Engineer: The target is the ribonuclease P protein component from Brevibacillus.

Target sequence: MHRSHRLKKNEQFQEVFQRGSSAANKQFVLYTAKQEGPAAFRAGISVSKKIGNAVIRNRVKRLIREAVARLEKRIPQGLDLVIIARPGVEAMSLEAIEQSLLHVMKRAKVIKQAPVHNGRKG

Starting minibinder: MTFLEELEQMSPEELIELSQELIDRAEELPGGEEAAELMRYIFENVVDALEDGDMQMARSYIMGQKVMLDEVEAQQ

Modelled complex:
């Protein structure tokens, strides 16, 4: 995830919580808020000390950032996201993290539930 | 006074107590058990922030709990 897509510290996290809404699945809690202007999305990542030591937490953060980068074109402009990892995430592959993030983002209605290819209906 | 303004007047111990109270309130609502469970995970972030001396992040996480409680209350 490019640095330009990262939420700055405390104040921007607080603003997402002030104006945002939440969604969750087994691996993540996701808060989302609309920005005041049409700018690139930003995402902040929170990994509790209960998930693991600093090495584990940094690895989890890196995998989440990579998963967000893979989803970049699916995320609308003008959004701020706060991604909170839940226990169990530390055992997941990058692909599993990406699919779980996509799932929770769909629940939050921040990714268009794009029609998958539909060529199988008669 | 806004909820954030209330939080800004609280000590670390008061923030812990409020964070727990929000969880209890969510759990008491019909259909609030799932929100309460999620808020318990967020409580760990509140504790982490307070241990690090980061009062602003602790308050921010509590605001995140409040969003979940408000959403459950709105579904009543």
């Amino acid at each position: 995830m490019h640095r330009s897509h990262r939420l700055k510290k405390n104040e921007q996290f607080q603003e997402v919580f002030q104006r945002g809404s939440s969604a969750a699945n087994k691996q993540f809690v996701l808060y989302t808020a609309k920005q005041e202007g049409p700018a690139a999305f930003r995402a902040g990542i929170s990994v509790s000390k209960k998930i693991g030591n600093a090495v584990i937490r940094n690895r989890v953060k890196r995998l989440i950032r990579e998963a967000v980068a893979r989803l970049e074109k699916r995320i609308p402009q003008g959004l701020d996201l706060v991604i909170i990892a839940r226990p169990g995430v530390e055992a997941m592959s990058l692909e599993a993290i990406e699919q779980s993030l996509l799932h929770v983002m769909k629940r939050a209605k921040v990714i268009k539930q794009a029609p998958v290819h539909n060529g199988r209906k008669g | 006074m806004t909820f954030l303004e209330e939080l800004e007047q609280m000590s670390p111990e008061e923030l812990i107590e409020l964070s727990q109270e929000l969880i209890d309130r969510a759990e008491e609502l019909p259909g609030g058990e799932e929100a309460a469970e999620l808020m318990r995970y967020i409580f760990e972030n509140v504790v982490d922030a307070l241990e690090d001396g980061d009062m602003q992040m602790a308050r921010s996480y509590i605001m995140g709990q409040k969003v979940m409680l408000d959403e459950v209350e709105a579904q009543q």

Analyst: Every structure and binding outcome here comes from computation rather than measurement.

Engineer: What does L4Y do in the binder's first helix?

Analyst: Predicted binding is about unchanged. Leucine rests against the target's Q14, and tyrosine keeps that contact while adding a hydrogen bond, to no evident benefit. The starting design remains the running best.

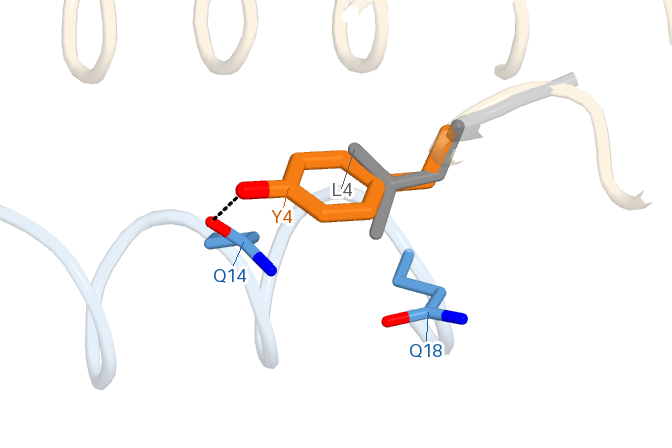
L4Y is shown beside target Q14 and Q18, with the old side chain gray, the new one orange and target residues blue. These views use one predicted model apiece and draw its polar contacts as dashes; the description keeps to bonds found in a majority of the models.

Engineer: How about N45H/E51L/M68W?

Analyst: That variant comes out behind in the prediction. Histidine hydrogen-bonds to target S46, and tryptophan spreads over more of the target's strands, bonding to Y31. However, position 51 loses its faint contact with target K49, binder L38 leaves target R86, and binder E71 loses its bond to the backbone of target S22. These losses may outweigh the gains.

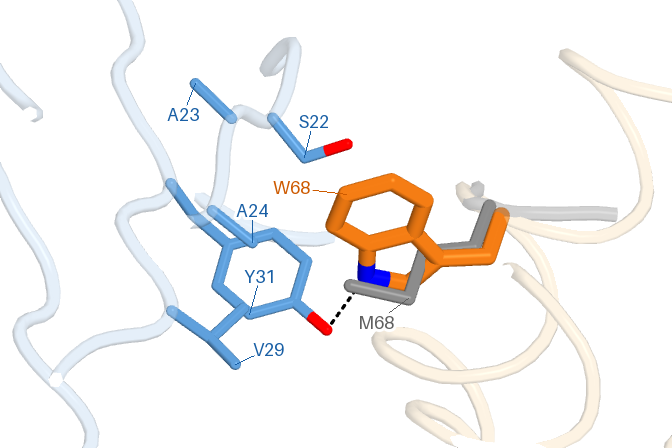
M68W is shown with target S22, A23, A24, V29 and Y31.

Engineer: And D48R/D54E/Q56H?

Analyst: It is predicted to bind far more weakly, and cannot be placed reliably on the target. Binder D48 had hydrogen-bonded to target S48 and the backbone of K49. A long, positive arginine beside that lysine is a plausible problem, though the other mutations, near target N10, could contribute.

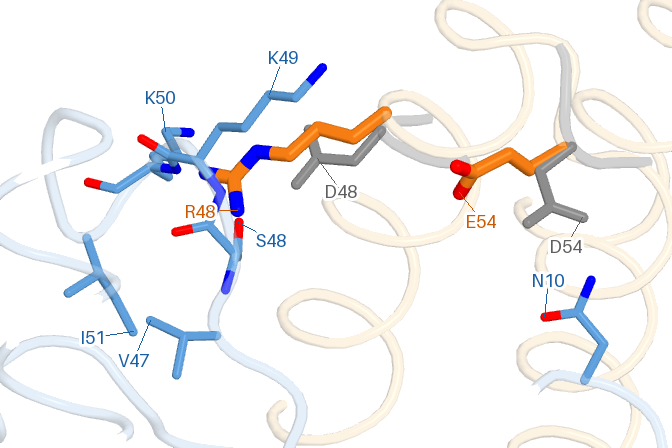
D48R and D54E are laid onto the earlier pose near target N10, S48, K49 and K50.

Engineer: What happens with L18R/N45D/G64A?

Analyst: It comes out about level in the prediction and is not kept. Position 18 has no lasting contact either way. The new aspartate hydrogen-bonds to target S46, and alanine adds packing against target F17 and Y31, while binder M63 loses target Q14. The contacts don't explain why the additions bring no gain.

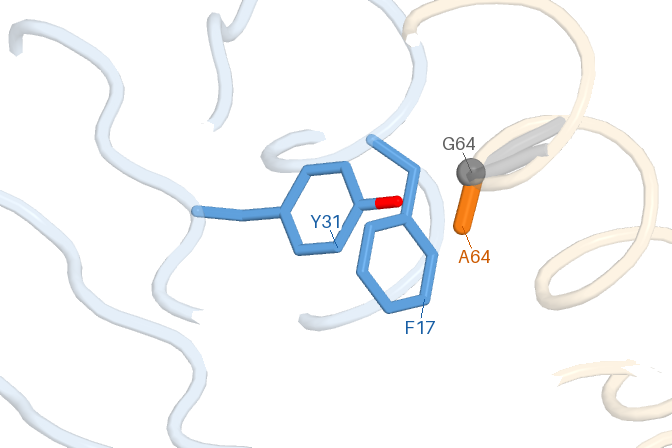
G64A is shown with target F17 and Y31.

Engineer: What about D48T alone, in helix 3?

Analyst: The prediction puts it far behind. Threonine keeps the bond to the backbone of target K49, but only leans on S48 instead of hydrogen-bonding to it. Binder L38 also loses target R86. The likely inference is that aspartate's bonding geometry matters, perhaps along with its negative charge beside the lysine.

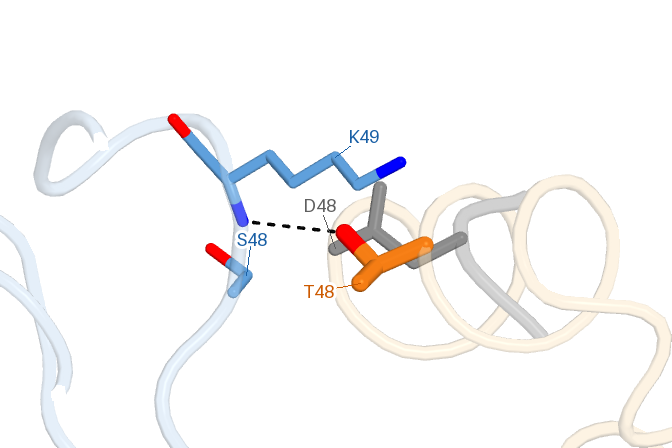
D48T is shown with target S48 and K49.

Engineer: How does L4V/Q56M/E71H fare?

Analyst: It is predicted to bind much more weakly, and the pose shifts. Valine only grazes target Q14, methionine still meets N10, and histidine loses the glutamate's hydrogen bonds to S22. Binder L38 and V67 also lose their packing on target R86 and Y31. No single mutation can take the blame.

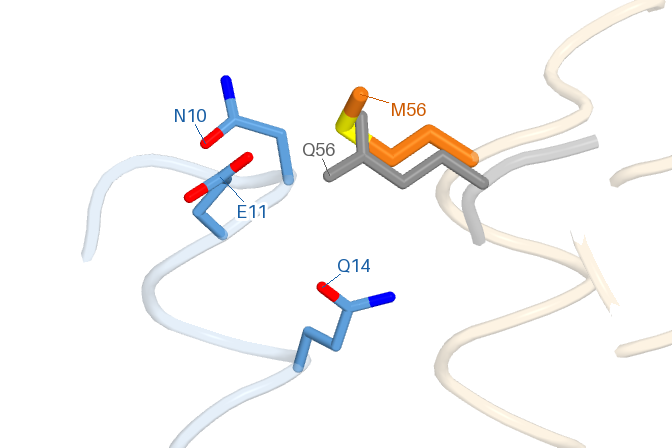
Q56M is shown with target N10, E11 and Q14.

Engineer: And E71K by itself, in helix 4?

Analyst: This one comes out behind in the prediction. Glutamate hydrogen-bonds to both the side chain and backbone of target S22, whereas lysine hardly reaches it, and packing elsewhere rearranges. Lysine's charged amine cannot accept hydrogen bonds, which suggests this site prefers an acceptor such as a carboxylate.

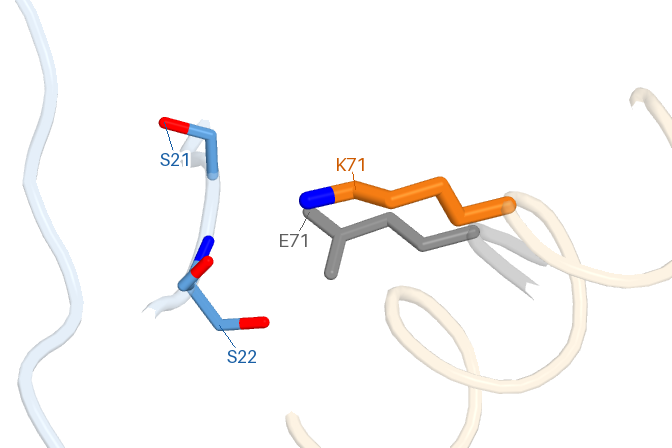
E71K is shown with target S21 and S22.

Engineer: What does G64L do?

Analyst: The variant is predicted to bind far more weakly, with no dependable pose. Glycine lets helix 4 lie close enough for its backbone to hydrogen-bond to target Y31. Alanine fits there, but branched leucine probably crowds the target's F17 and Y31 rings.

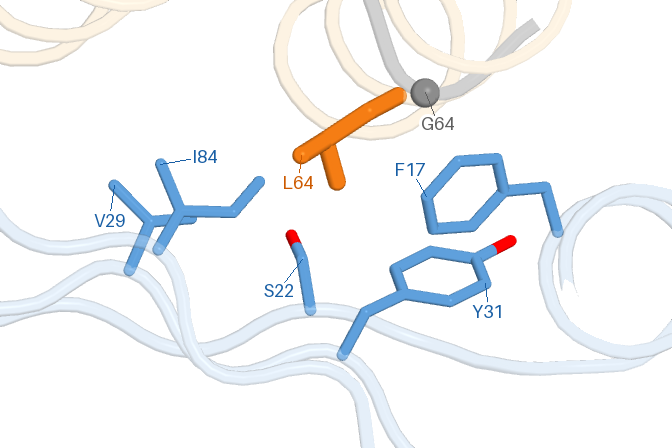
G64L is shown with target F17, S22, V29, Y31 and I84.

Engineer: What about L38E/D48E/Y61L?

Analyst: It falls far behind in the prediction, and its placement is too uncertain to read new contacts. The mutations put a charge where leucine met target A24 and R86, lengthen the aspartate that bonded to S48, and remove the tyrosine that engaged F17 and S46. Any of these could hurt.

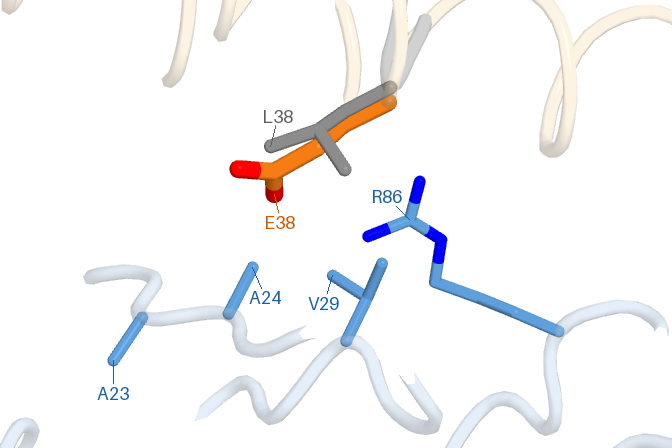
L38E is laid onto the earlier pose beside target A23, A24, V29 and R86.

Engineer: How about L4P/E44N/G64A?

Analyst: It is predicted to bind more tightly and becomes the running best. Proline only brushes target Q14, and asparagine stays against K50 without the former salt bridge. Alanine fits against target F17 and Y31 while keeping the backbone bond. Elsewhere, binder I42 gains target I84 and binder Q56 bonds to target Q14, although binder V67 and M68 lose some packing. Alanine's fit looks useful, but it also appeared in a level variant, so the credit belongs to the combination.

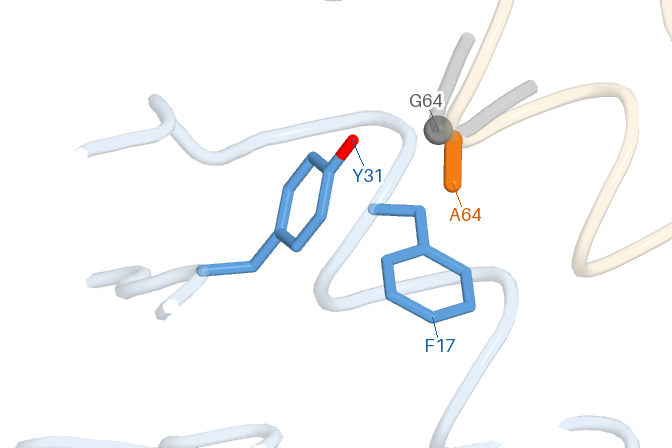
G64A is shown beside the target's F17 and Y31 rings.

Engineer: On that background, what does Y41E/M63R/E71Q do?

Analyst: It comes out far behind in the prediction, in a different pose. Tyrosine had covered target I84 through P87, while the new glutamate bonds to S48. Position 63 moves from target F17 and Q18 to Y31, and position 71 lets go of S22. With the whole binder repositioned, the individual effects cannot be separated.

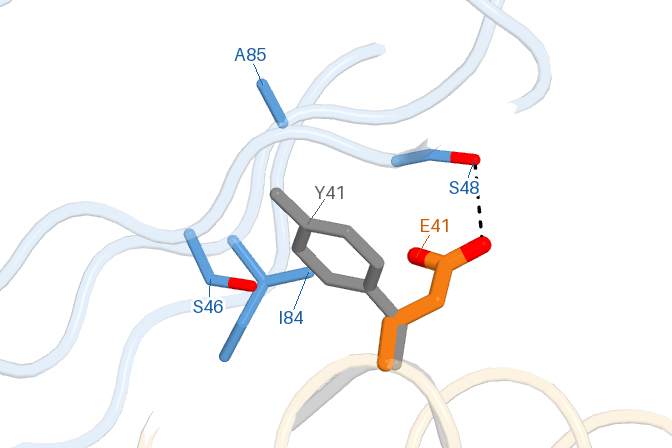
Y41E is shown near target S46, S48, I84 and A85, with the old binder laid onto the new pose.

Engineer: And A64W/V67F/E71Y?

Analyst: This variant is predicted to bind much more weakly, and no trustworthy pose emerges. Tryptophan probably overfills alanine's space against target F17 and Y31. Phenylalanine adds bulk where valine only skimmed the surface, and tyrosine replaces the carboxylate that held target S22, so there are several possible causes.

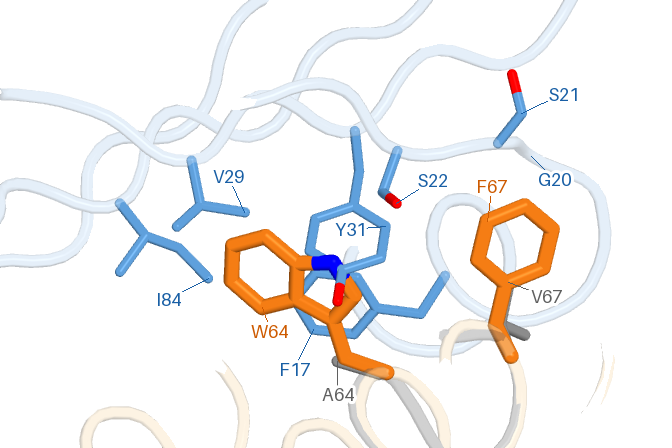
A64W and V67F are laid onto the earlier pose near target F17, G20, S22 and Y31.

Engineer: What happens with N45L, in helix 3?

Analyst: It comes out ahead in the prediction and is carried forward. Asparagine's hydrogen bond to target S46 gives way to leucine packing against S46, S48 and I84. Covering this partly nonpolar patch seems worth more than the bond, perhaps because a polar side chain must shed water to sit there.

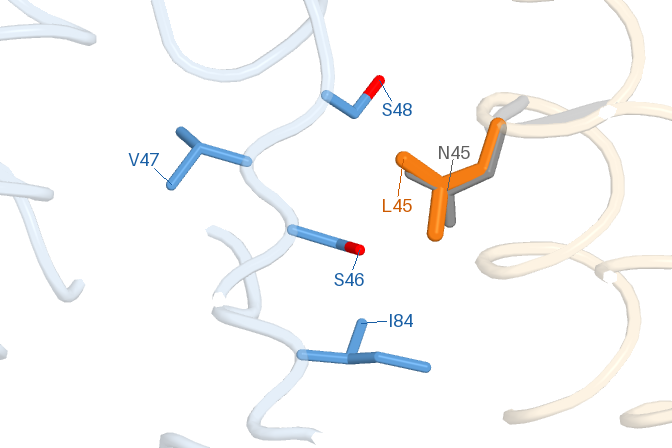
N45L is shown with target S46, V47, S48 and I84.

Engineer: How does N44V/D48I/D52S fare?

Analyst: The prediction leaves it far behind, without a reliable placement. These positions had touched target K50, hydrogen-bonded to S48 and formed a salt bridge with K49, respectively. Removing both aspartates probably spoils the match to this positive patch, consistent with the other variants at binder position 48.

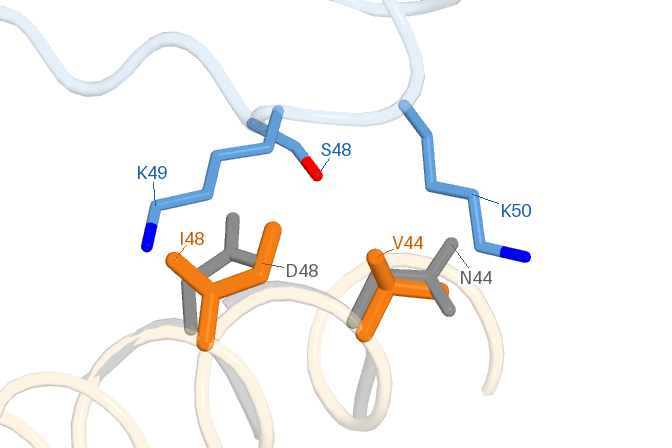
D48I and N44V are laid onto the earlier pose beside target S48, K49 and K50.

Engineer: What about Q56M/Y61F/A64S?

Analyst: It is predicted to bind far more weakly, although most packing survives. Methionine loses the hydrogen bond to target Q14, and phenylalanine lacks the hydroxyl that bonded to S46. Serine keeps alanine's contacts but brings a polar group against target F17 and Y31. The lost bonds or that added polarity may be responsible, but none is isolated.

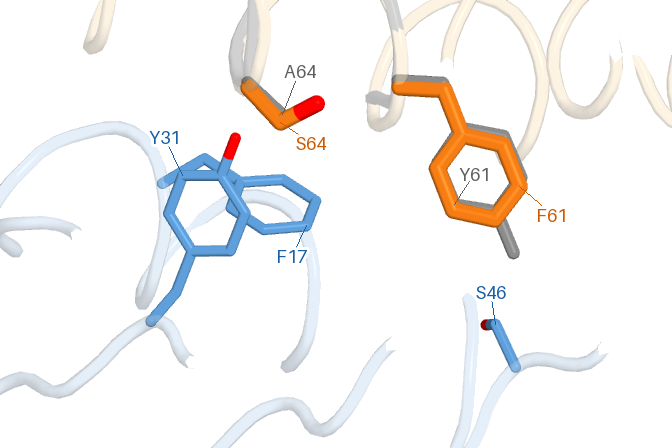
A64S and Y61F are shown with target F17, Y31 and S46.

Engineer: And Y41D, in helix 3?

Analyst: The variant is predicted to bind more tightly, making it the running best. Tyrosine lay against target R86 and P87, while aspartate forms a salt bridge with R86. Binder L38 also gains target V29. Pairing the arginine's charge seems more useful than covering it. The earlier glutamate here was also acidic, but it is longer and came with other mutations and a different pose.

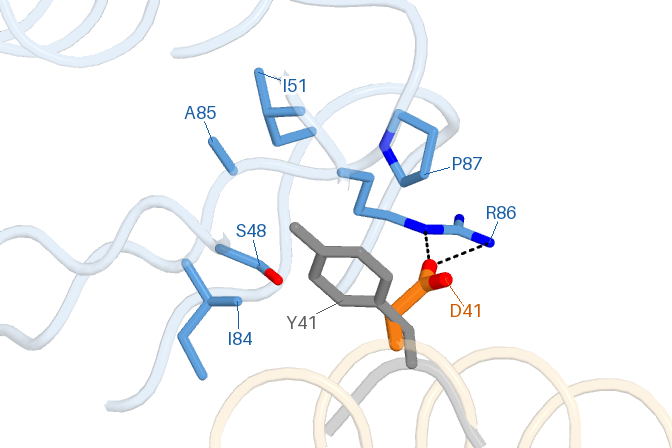
Y41D is shown with target I84, A85, R86 and P87.

Engineer: What does Q56E/A64M/E71Q do?

Analyst: It comes out far behind in the prediction. Position 56 still touches target N10. Methionine extends to target I84, while binder I42 loses target Y31. Glutamine keeps a bond to target S22 but loses the backbone bond and the contact with S21. Crowding at binder position 64 and poorer bonding at 71 are both plausible causes.

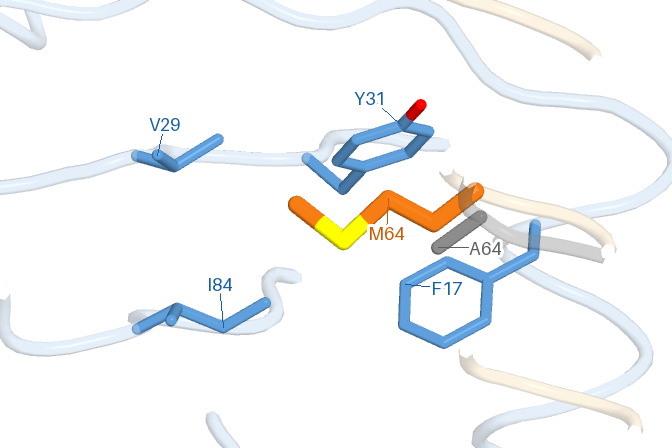
A64M is shown with target F17, V29, Y31 and I84.

Engineer: Which design is best overall?

Analyst: The one carrying L4P/Y41D/E44N/N45L/G64A. It is predicted to bind much more tightly than the start, with a confidently modelled interface.

Final sequence: MTFPEELEQMSPEELIELSQELIDRAEELPGGEEAAELMRDIFNLVVDALEDGDMQMARSYIMAQKVMLDEVEAQQ

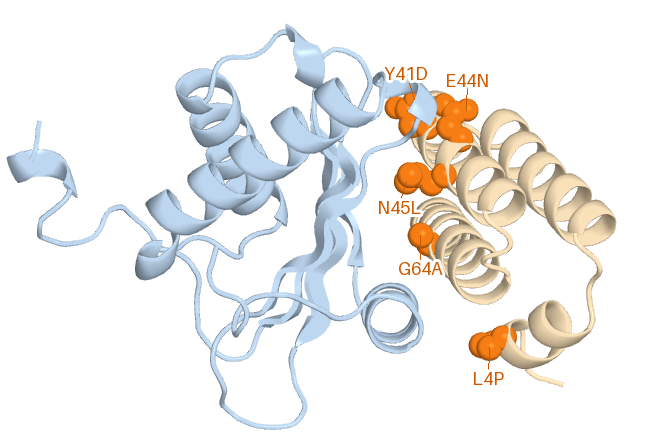
The final complex is shown with the target pale blue, the binder pale orange and side chains that differ from the start as orange spheres.

Engineer: What does this target want from a binder?

Analyst: The predictions favor an interface carried by binder helices 3 and 4, with a closely fitted nonpolar center and acidic residues around it. In helix 3, they favor D48 bonding to target S48 and the K49 backbone, and D41 pairing with target R86. Binder E51 and D52 add salt bridges to target K49, though neutral N44 suffices beside target K50. Nonpolar L38, I42 and L45 cover the target's strands around A24, V29, Y31 and I84.

In helix 4, they favor a small residue at 64, alanine or glycine, facing target F17 and Y31, and glutamate at 71 for target S22. Binder M57, S60 and M63 line the target helix around F13 and F17. Tyrosine at 61, bonding to target S46, also looks worth keeping, though that evidence comes only from combined mutations. The predictions argue against replacing binder D48 or E71, or putting a bulky side chain at 64, even when it makes more contacts.